The target is GvpK from Planktothrix.

Target sequence: MGNGLYLYGILPTNRVRPLALHGLDKQPIQTHPVDEFSFLYSETQQERYLASRRNLLGHEDVLEKVMQHGYRSVLPLQFGLIVKIGIMSKHN

Starting minibinder sequence: MLSTFAKTILELLKALAKEFGISIEDIIKLLEAIIEAIEKWEKNNPGDPEQKKKYKKLKQAVQEALAEIKKEAKENQ

All structures and binding outcomes here were computed from modelled interfaces, and none was measured.

## Candidate 1: F5L

F5L was predicted to leave binding essentially unchanged. In the binder's first helix, F5 had rested against target D35 and F37. Leucine kept only D35, while binder L30 picked up target V83. The ring's contact with F37 therefore seemed dispensable. The starting design remained the current lead.

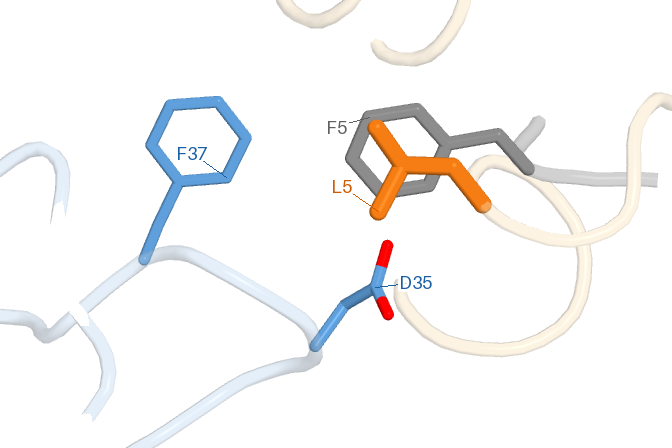
F5L beside target D35 and F37, with the old side chain in gray, the new one in orange and target residues in blue. These views use one predicted model apiece and draw its polar contacts as dashes; the text follows the consensus of the predictions, so the two can differ.

## Candidate 2: K54R

The K54R variant was predicted to bind about as tightly as the current lead. Lysine and arginine are both long, positively charged hydrogen-bond donors, and from the third helix each bonded to the backbone of target P12. The edit was not kept.

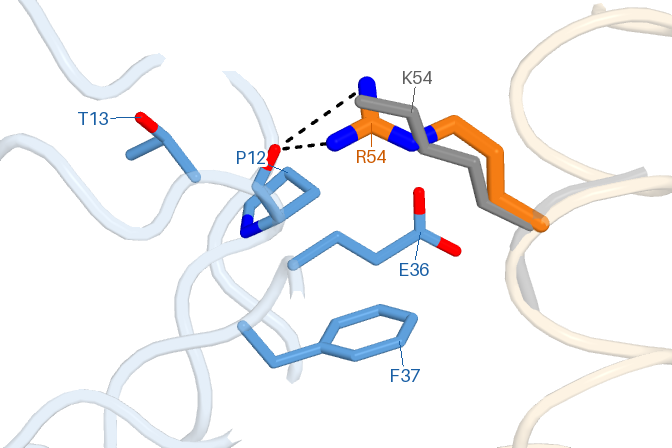
K54R near target P12, T13, E36 and F37.

## Candidate 3: A37F

The A37F variant's affinity was estimated to be lower than that of the current lead. Binder A37, in the second helix, had sat against L75 in a target loop. With phenylalanine, no reliable bound arrangement emerged, possibly because the ring needed more room than the loop allowed. Alanine stayed.

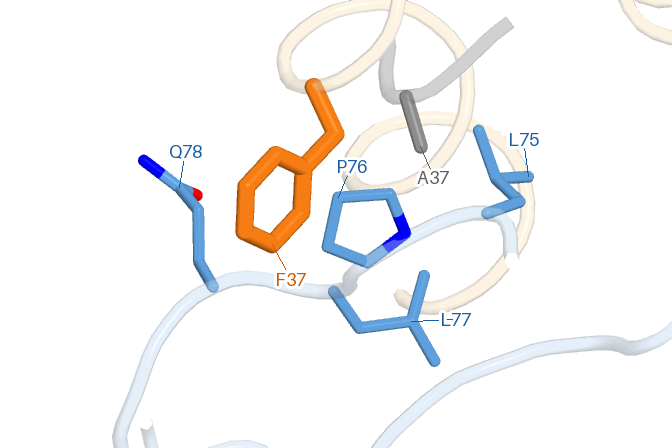
A37F beside target L75, P76, L77 and Q78.

## Candidate 4: F5Y

F5Y boosted predicted affinity. Tyrosine kept the contact with target D35, gave up F37 and formed a hydrogen bond to target E36. Leucine had also given up F37, without benefit, so the hydroxyl was the likely difference: it offered a donor to an acidic loop. This candidate became the current lead.

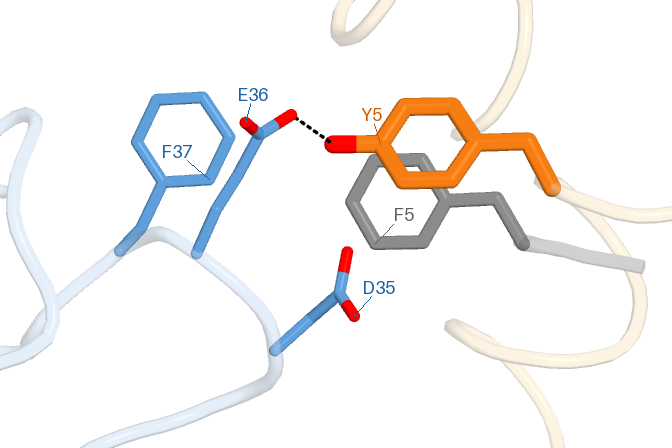
F5Y with target D35, E36 and F37.

## Candidate 5: L12F

For the L12F variant, predicted binding deteriorated. Binder L12, in the first helix, had touched target V34 and D35. Phenylalanine kept V34 and traded D35 for H32 and F39. Nearby, binder L16 shifted from target H32 to L5, and binder L58 gained target I10. The ring may have displaced a well-seated neighbour, though the contacts alone did not explain the loss. Leucine was retained.

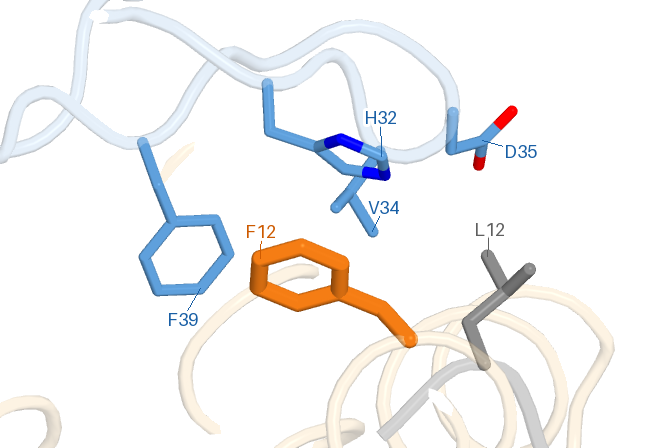
L12F among target H32, V34, D35 and F39.

## Candidate 6: D26E

With D26E, the modelled interaction was reinforced. Binder D26, in the second helix, had lain against target V83 and hydrogen-bonded to the backbone of K84. Glutamate preserved both and also leaned on K84, so its extra methylene plausibly gave a better fit along this strand.

Elsewhere, binder E19 gained a hydrogen bond to target H32, binder F20 reached target L5 and H32, and binder L30 lost target L7. The edit joined F5Y in the current lead.

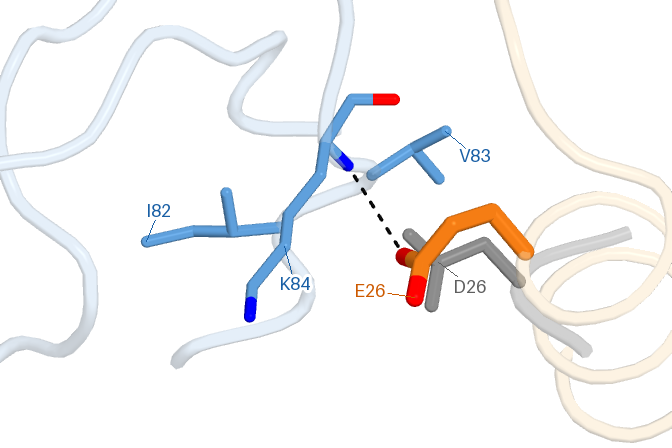
D26E alongside target I82, V83 and K84.

## Candidate 7: K54R

K54R, now on the lead carrying F5Y and D26E, left predicted binding about where it was. Here the lysine only grazed target P12, E36 and F37. Arginine settled against P12, while binder F20 lost target I85. Neither background revealed a preference between these basic side chains, and lysine stayed.

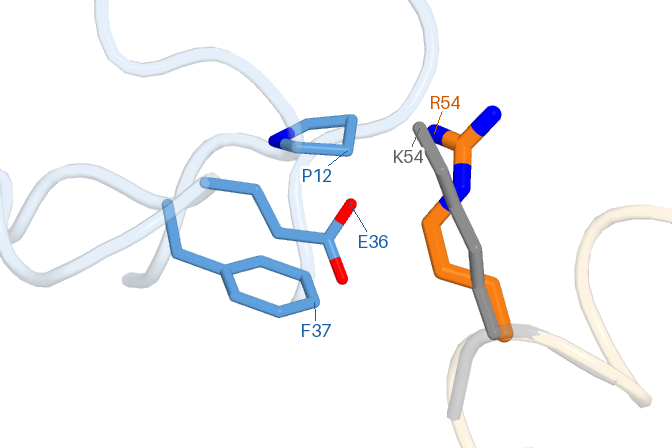
K54R near target P12, E36 and F37.

## Candidate 8: K29E

The K29E variant was predicted to bind far less tightly than the current lead. From the second helix, K29 had lain along target L81 and hydrogen-bonded to the backbone of I82. The glutamate variant could not be placed on the target with confidence. A shorter, negatively charged side chain cannot donate to a backbone carbonyl as lysine can, which may explain the loss. The edit was dropped.

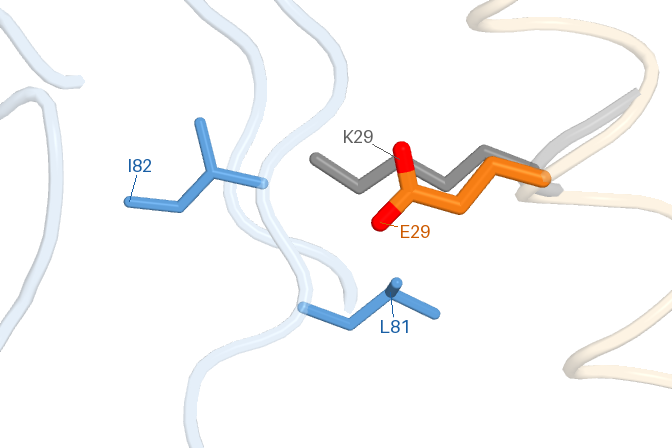
K29E next to target L81 and I82.

## Candidate 9: L16Y

The L16Y variant's affinity was estimated to be far below that of the current lead. Binder L16, in the first helix, had touched target H32 and F39. Tyrosine stayed against H32 and hydrogen-bonded to it, but lost F39.

Binder L13 also lost target F39, E19 its bond to target H32, and F20 its contact with target L5. New contacts from binder Y5, L30 and Q51 evidently did not compensate. The bulky, more polar ring seemed to disrupt the first helix's hydrophobic seating, and leucine was kept.

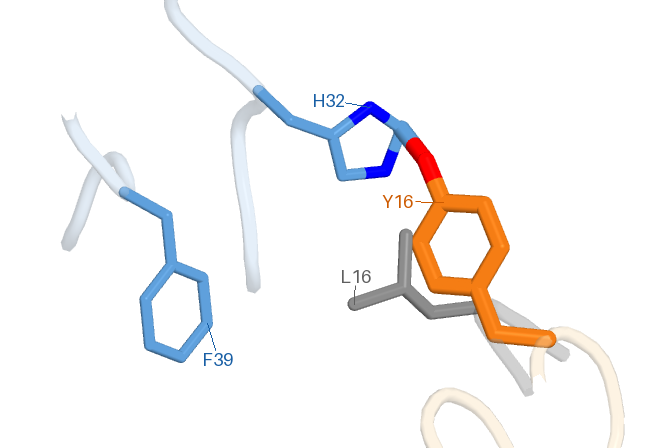
L16Y with target H32 and F39.

## Candidate 10: F20L

F20L raised predicted affinity. At the end of the first helix, F20 had touched target L5, H32 and I85 and made a backbone-to-backbone hydrogen bond with G86. Leucine kept only I85 and that bond. Binder E19 also lost its bond to target H32, and binder Y55 lost target F37.

These losses did not account for the improvement, although a smaller side chain may have fitted with less strain. F20L was carried into the current lead.

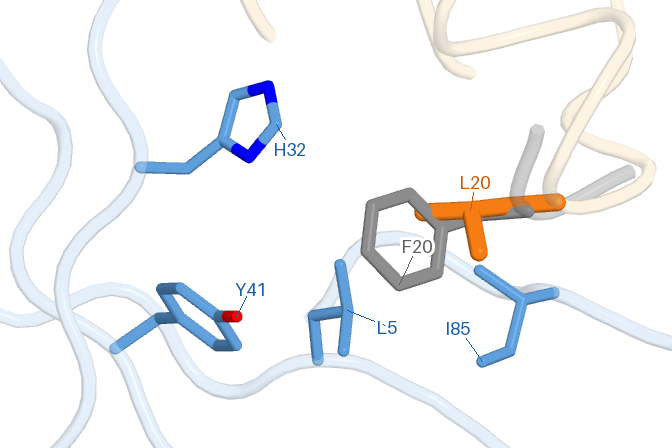
F20L among target L5, H32, Y41 and I85.

## Candidate 11: A33V

For the A33V variant, predicted binding deteriorated sharply. Binder A33, in the second helix, had rested on L81 in a target loop, and valine yielded no dependable model of the complex. Its branched side chain may have crowded a close approach, and valine also favors helices less than alanine does. The lead was unchanged.

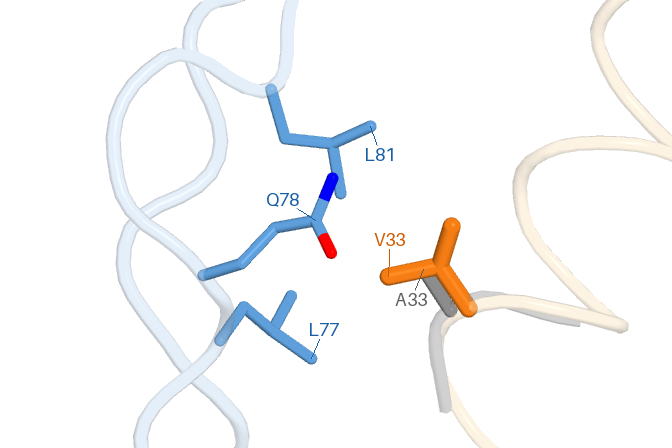
A33V near target L77, Q78 and L81.

## Candidate 12: A33Y

With A33Y, the modelled interaction was severely undermined. The binding position again became uncertain once the alanine facing target L81 was replaced. Tyrosine lacks valine's branch near the backbone, so added bulk was the simplest explanation covering both results. Alanine stayed.

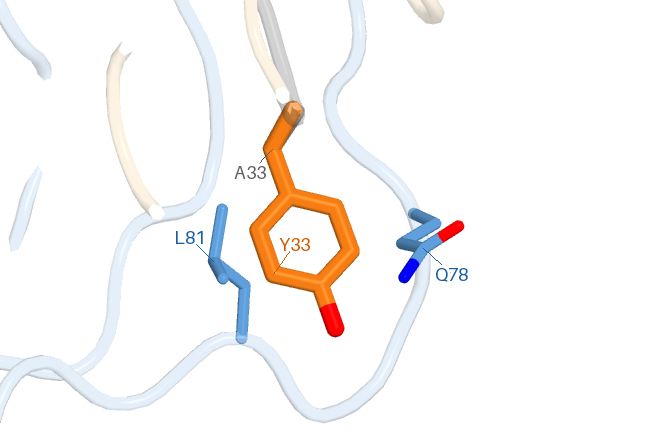
A33Y beside target Q78 and L81.

## Candidate 13: Q51Y

Q51Y was predicted to strengthen binding. In the third helix, Q51 had only brushed target P12 and S73, and tyrosine made no persistent contact with the target. Nearby, however, binder K54 regained its hydrogen bond to the backbone of target P12, and binder Y55 recovered target F37. Any benefit was probably indirect, perhaps through the seating of this helix. The candidate became the current lead.

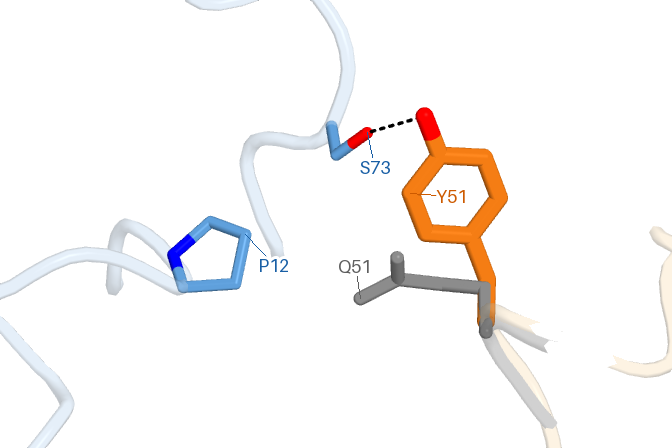
Q51Y near target P12 and S73.

## Candidate 14: I38L

The I38L variant was expected to bind about as tightly as the current lead. Both isomers reached target L75 from the second helix, suggesting that hydrophobic bulk mattered more here than branching. Binder Y5 gained a hydrogen bond to target D35 and binder Y51 touched target P12, with no clear benefit. Isoleucine was retained.

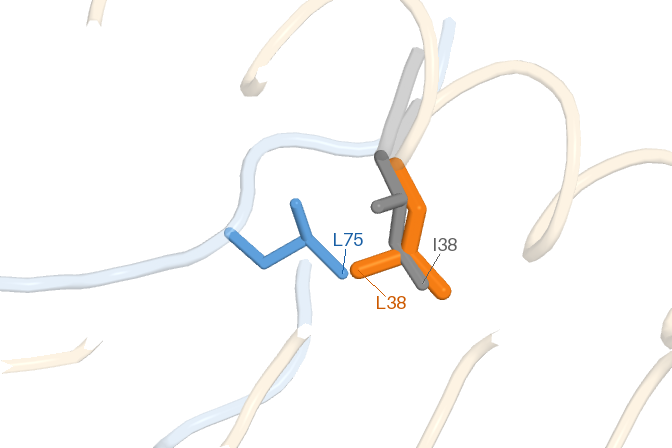
I38L against target L75.

## Candidate 15: E26D

The E26D variant's affinity was estimated to be lower than that of the current lead. Restoring aspartate kept the hydrogen bond to the backbone of target K84, but exchanged packing against K84 for V83. Binder L30 regained target L7 and binder Y51 touched target P12, without making up the difference. Glutamate had now been favored in both directions, supporting the idea that its reach mattered, and it stayed.

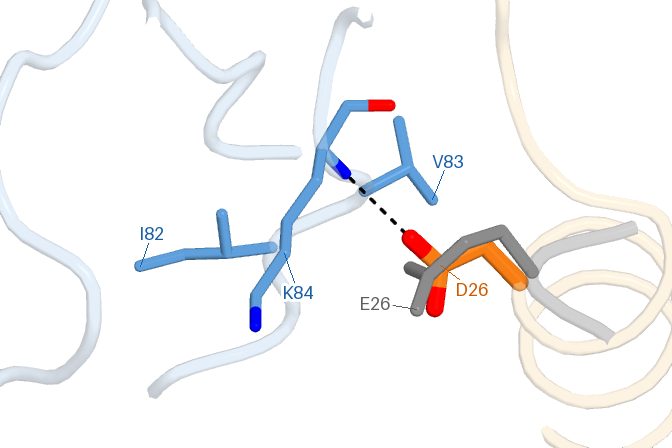
E26D alongside target I82, V83 and K84.

## Candidate 16: A37M

A37M badly compromised predicted affinity. Binder A37 had been nestled against target L75 and L77, and methionine left the complex without a trustworthy arrangement. A flexible hydrophobic chain had now lost out where a rigid ring had earlier, pointing to a shortage of space against this loop. The edit was discarded.

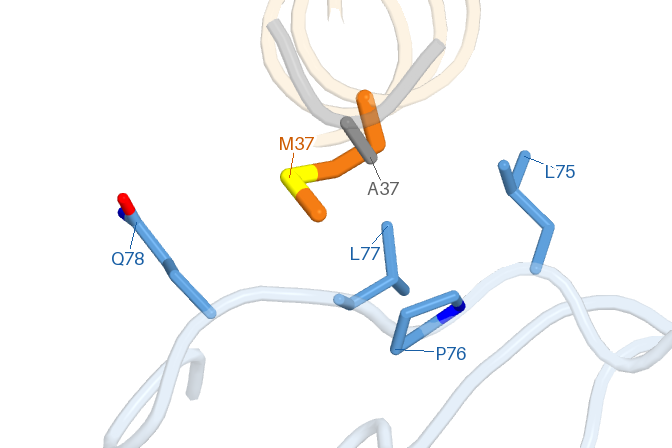
A37M beside target L75, P76, L77 and Q78.

## Candidate 17: L30S

For the L30S variant, predicted binding fell steeply. From the second helix, L30 had spanned target F39 and V83, both hydrophobic strand residues. With serine, the model found no convincing placement for the binder. A small polar group would probably leave that patch poorly filled. Leucine was kept.

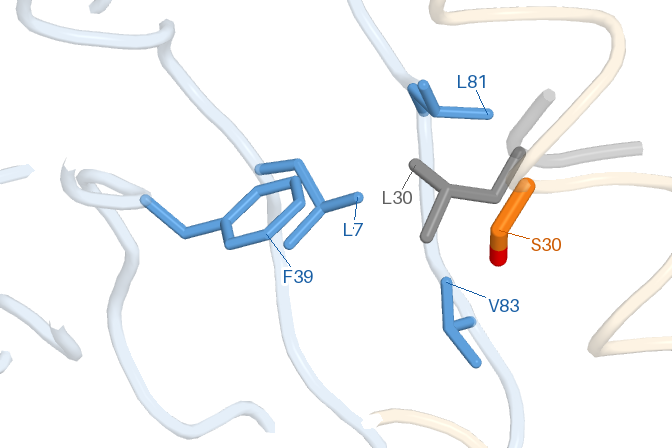
L30S among target L7, F39, L81 and V83.

## Candidate 18: E26G

With E26G, the computed interaction was greatly weakened. Glutamate had lain against target K84 and hydrogen-bonded to its backbone, whereas the glycine variant had no well-defined binding position. Removing the side chain presumably cost the bond that even aspartate could make, and glycine may also have loosened the helix. Glutamate remained.

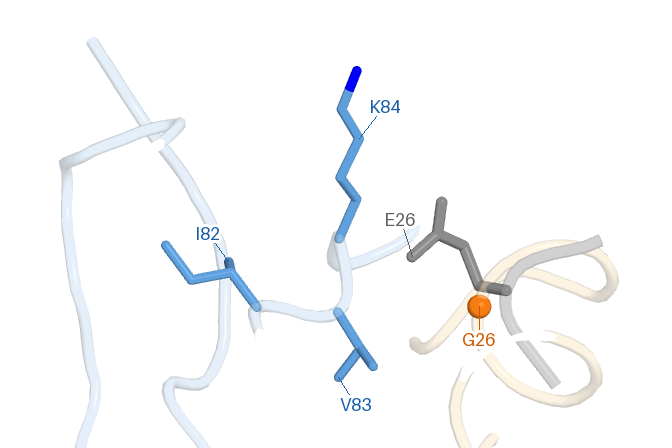
E26G near target I82, V83 and K84.

## Candidate 19: L58Y

L58Y was predicted to weaken binding. Binder L58, in the third helix, had rested against target F37. Tyrosine kept that contact and added target I10, so the contacts offered no evident reason for the decline. A polar hydroxyl among these hydrophobic residues was one possible cost. The edit was not carried forward.

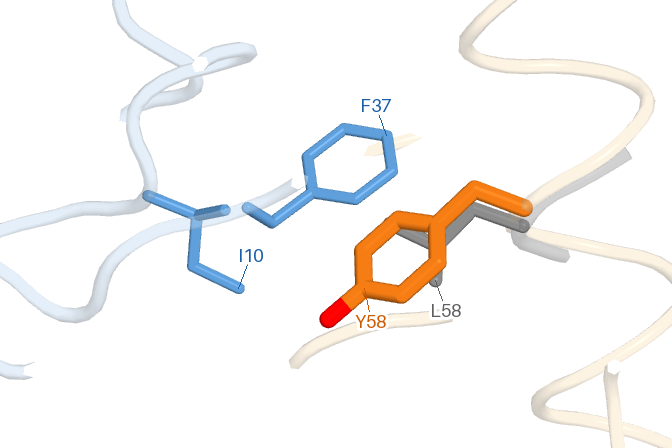
L58Y with target I10 and F37.

## The resulting design

The best design was candidate 13, which combined F5Y, F20L, D26E and Q51Y. It was predicted to bind far better than the starting design, and its interface was modelled with confidence.

Final sequence: MLSTYAKTILELLKALAKELGISIEEIIKLLEAIIEAIEKWEKNNPGDPEYKKKYKKLKQAVQEALAEIKKEAKENQ

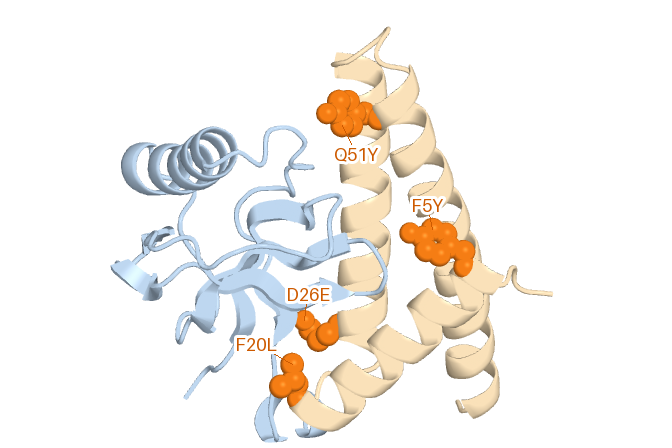
The whole final complex, with the target in pale blue, the binder in pale orange and the side chains that differ from the start as orange spheres.

## What the predictions favored

The predictions favored a closely fitted hydrophobic face on the binder's second helix. L30 covered target F39 and V83, I34 met target I10 and F39, and I38 and W41 rested on target L75. Position 38 accepted leucine too, but position 30 did not accept serine. Binder positions 33 and 37, facing target L81, L75 and L77, favored alanine over every larger residue tried.

Next to this face, the predictions favored side chains able to hydrogen-bond to the target's backbone: lysine at binder position 29 for target I82, and glutamate at 26 for target K84. Charge reversal at 29 and shortening at 26 were both unfavorable.

On the flanks, leucine was preferred to the aromatic tried at binder positions 12, 16, 20 and 58, which faced target V34, H32, the I85–G86 loop and F37, respectively. Binder Y55, never varied, touched target F37 and L75 and bonded to the backbone of S73, while binder position 54 took either lysine or arginine near target P12. Tyrosine was favored at binder positions 5 and 51, though neither held a steady target contact in the final model, so those preferences were less well explained.

Overall, the predictions favored keeping the backbone hydrogen bonds, covering the hydrophobic strands with aliphatic side chains, and avoiding added bulk against the target's L75–L81 loop.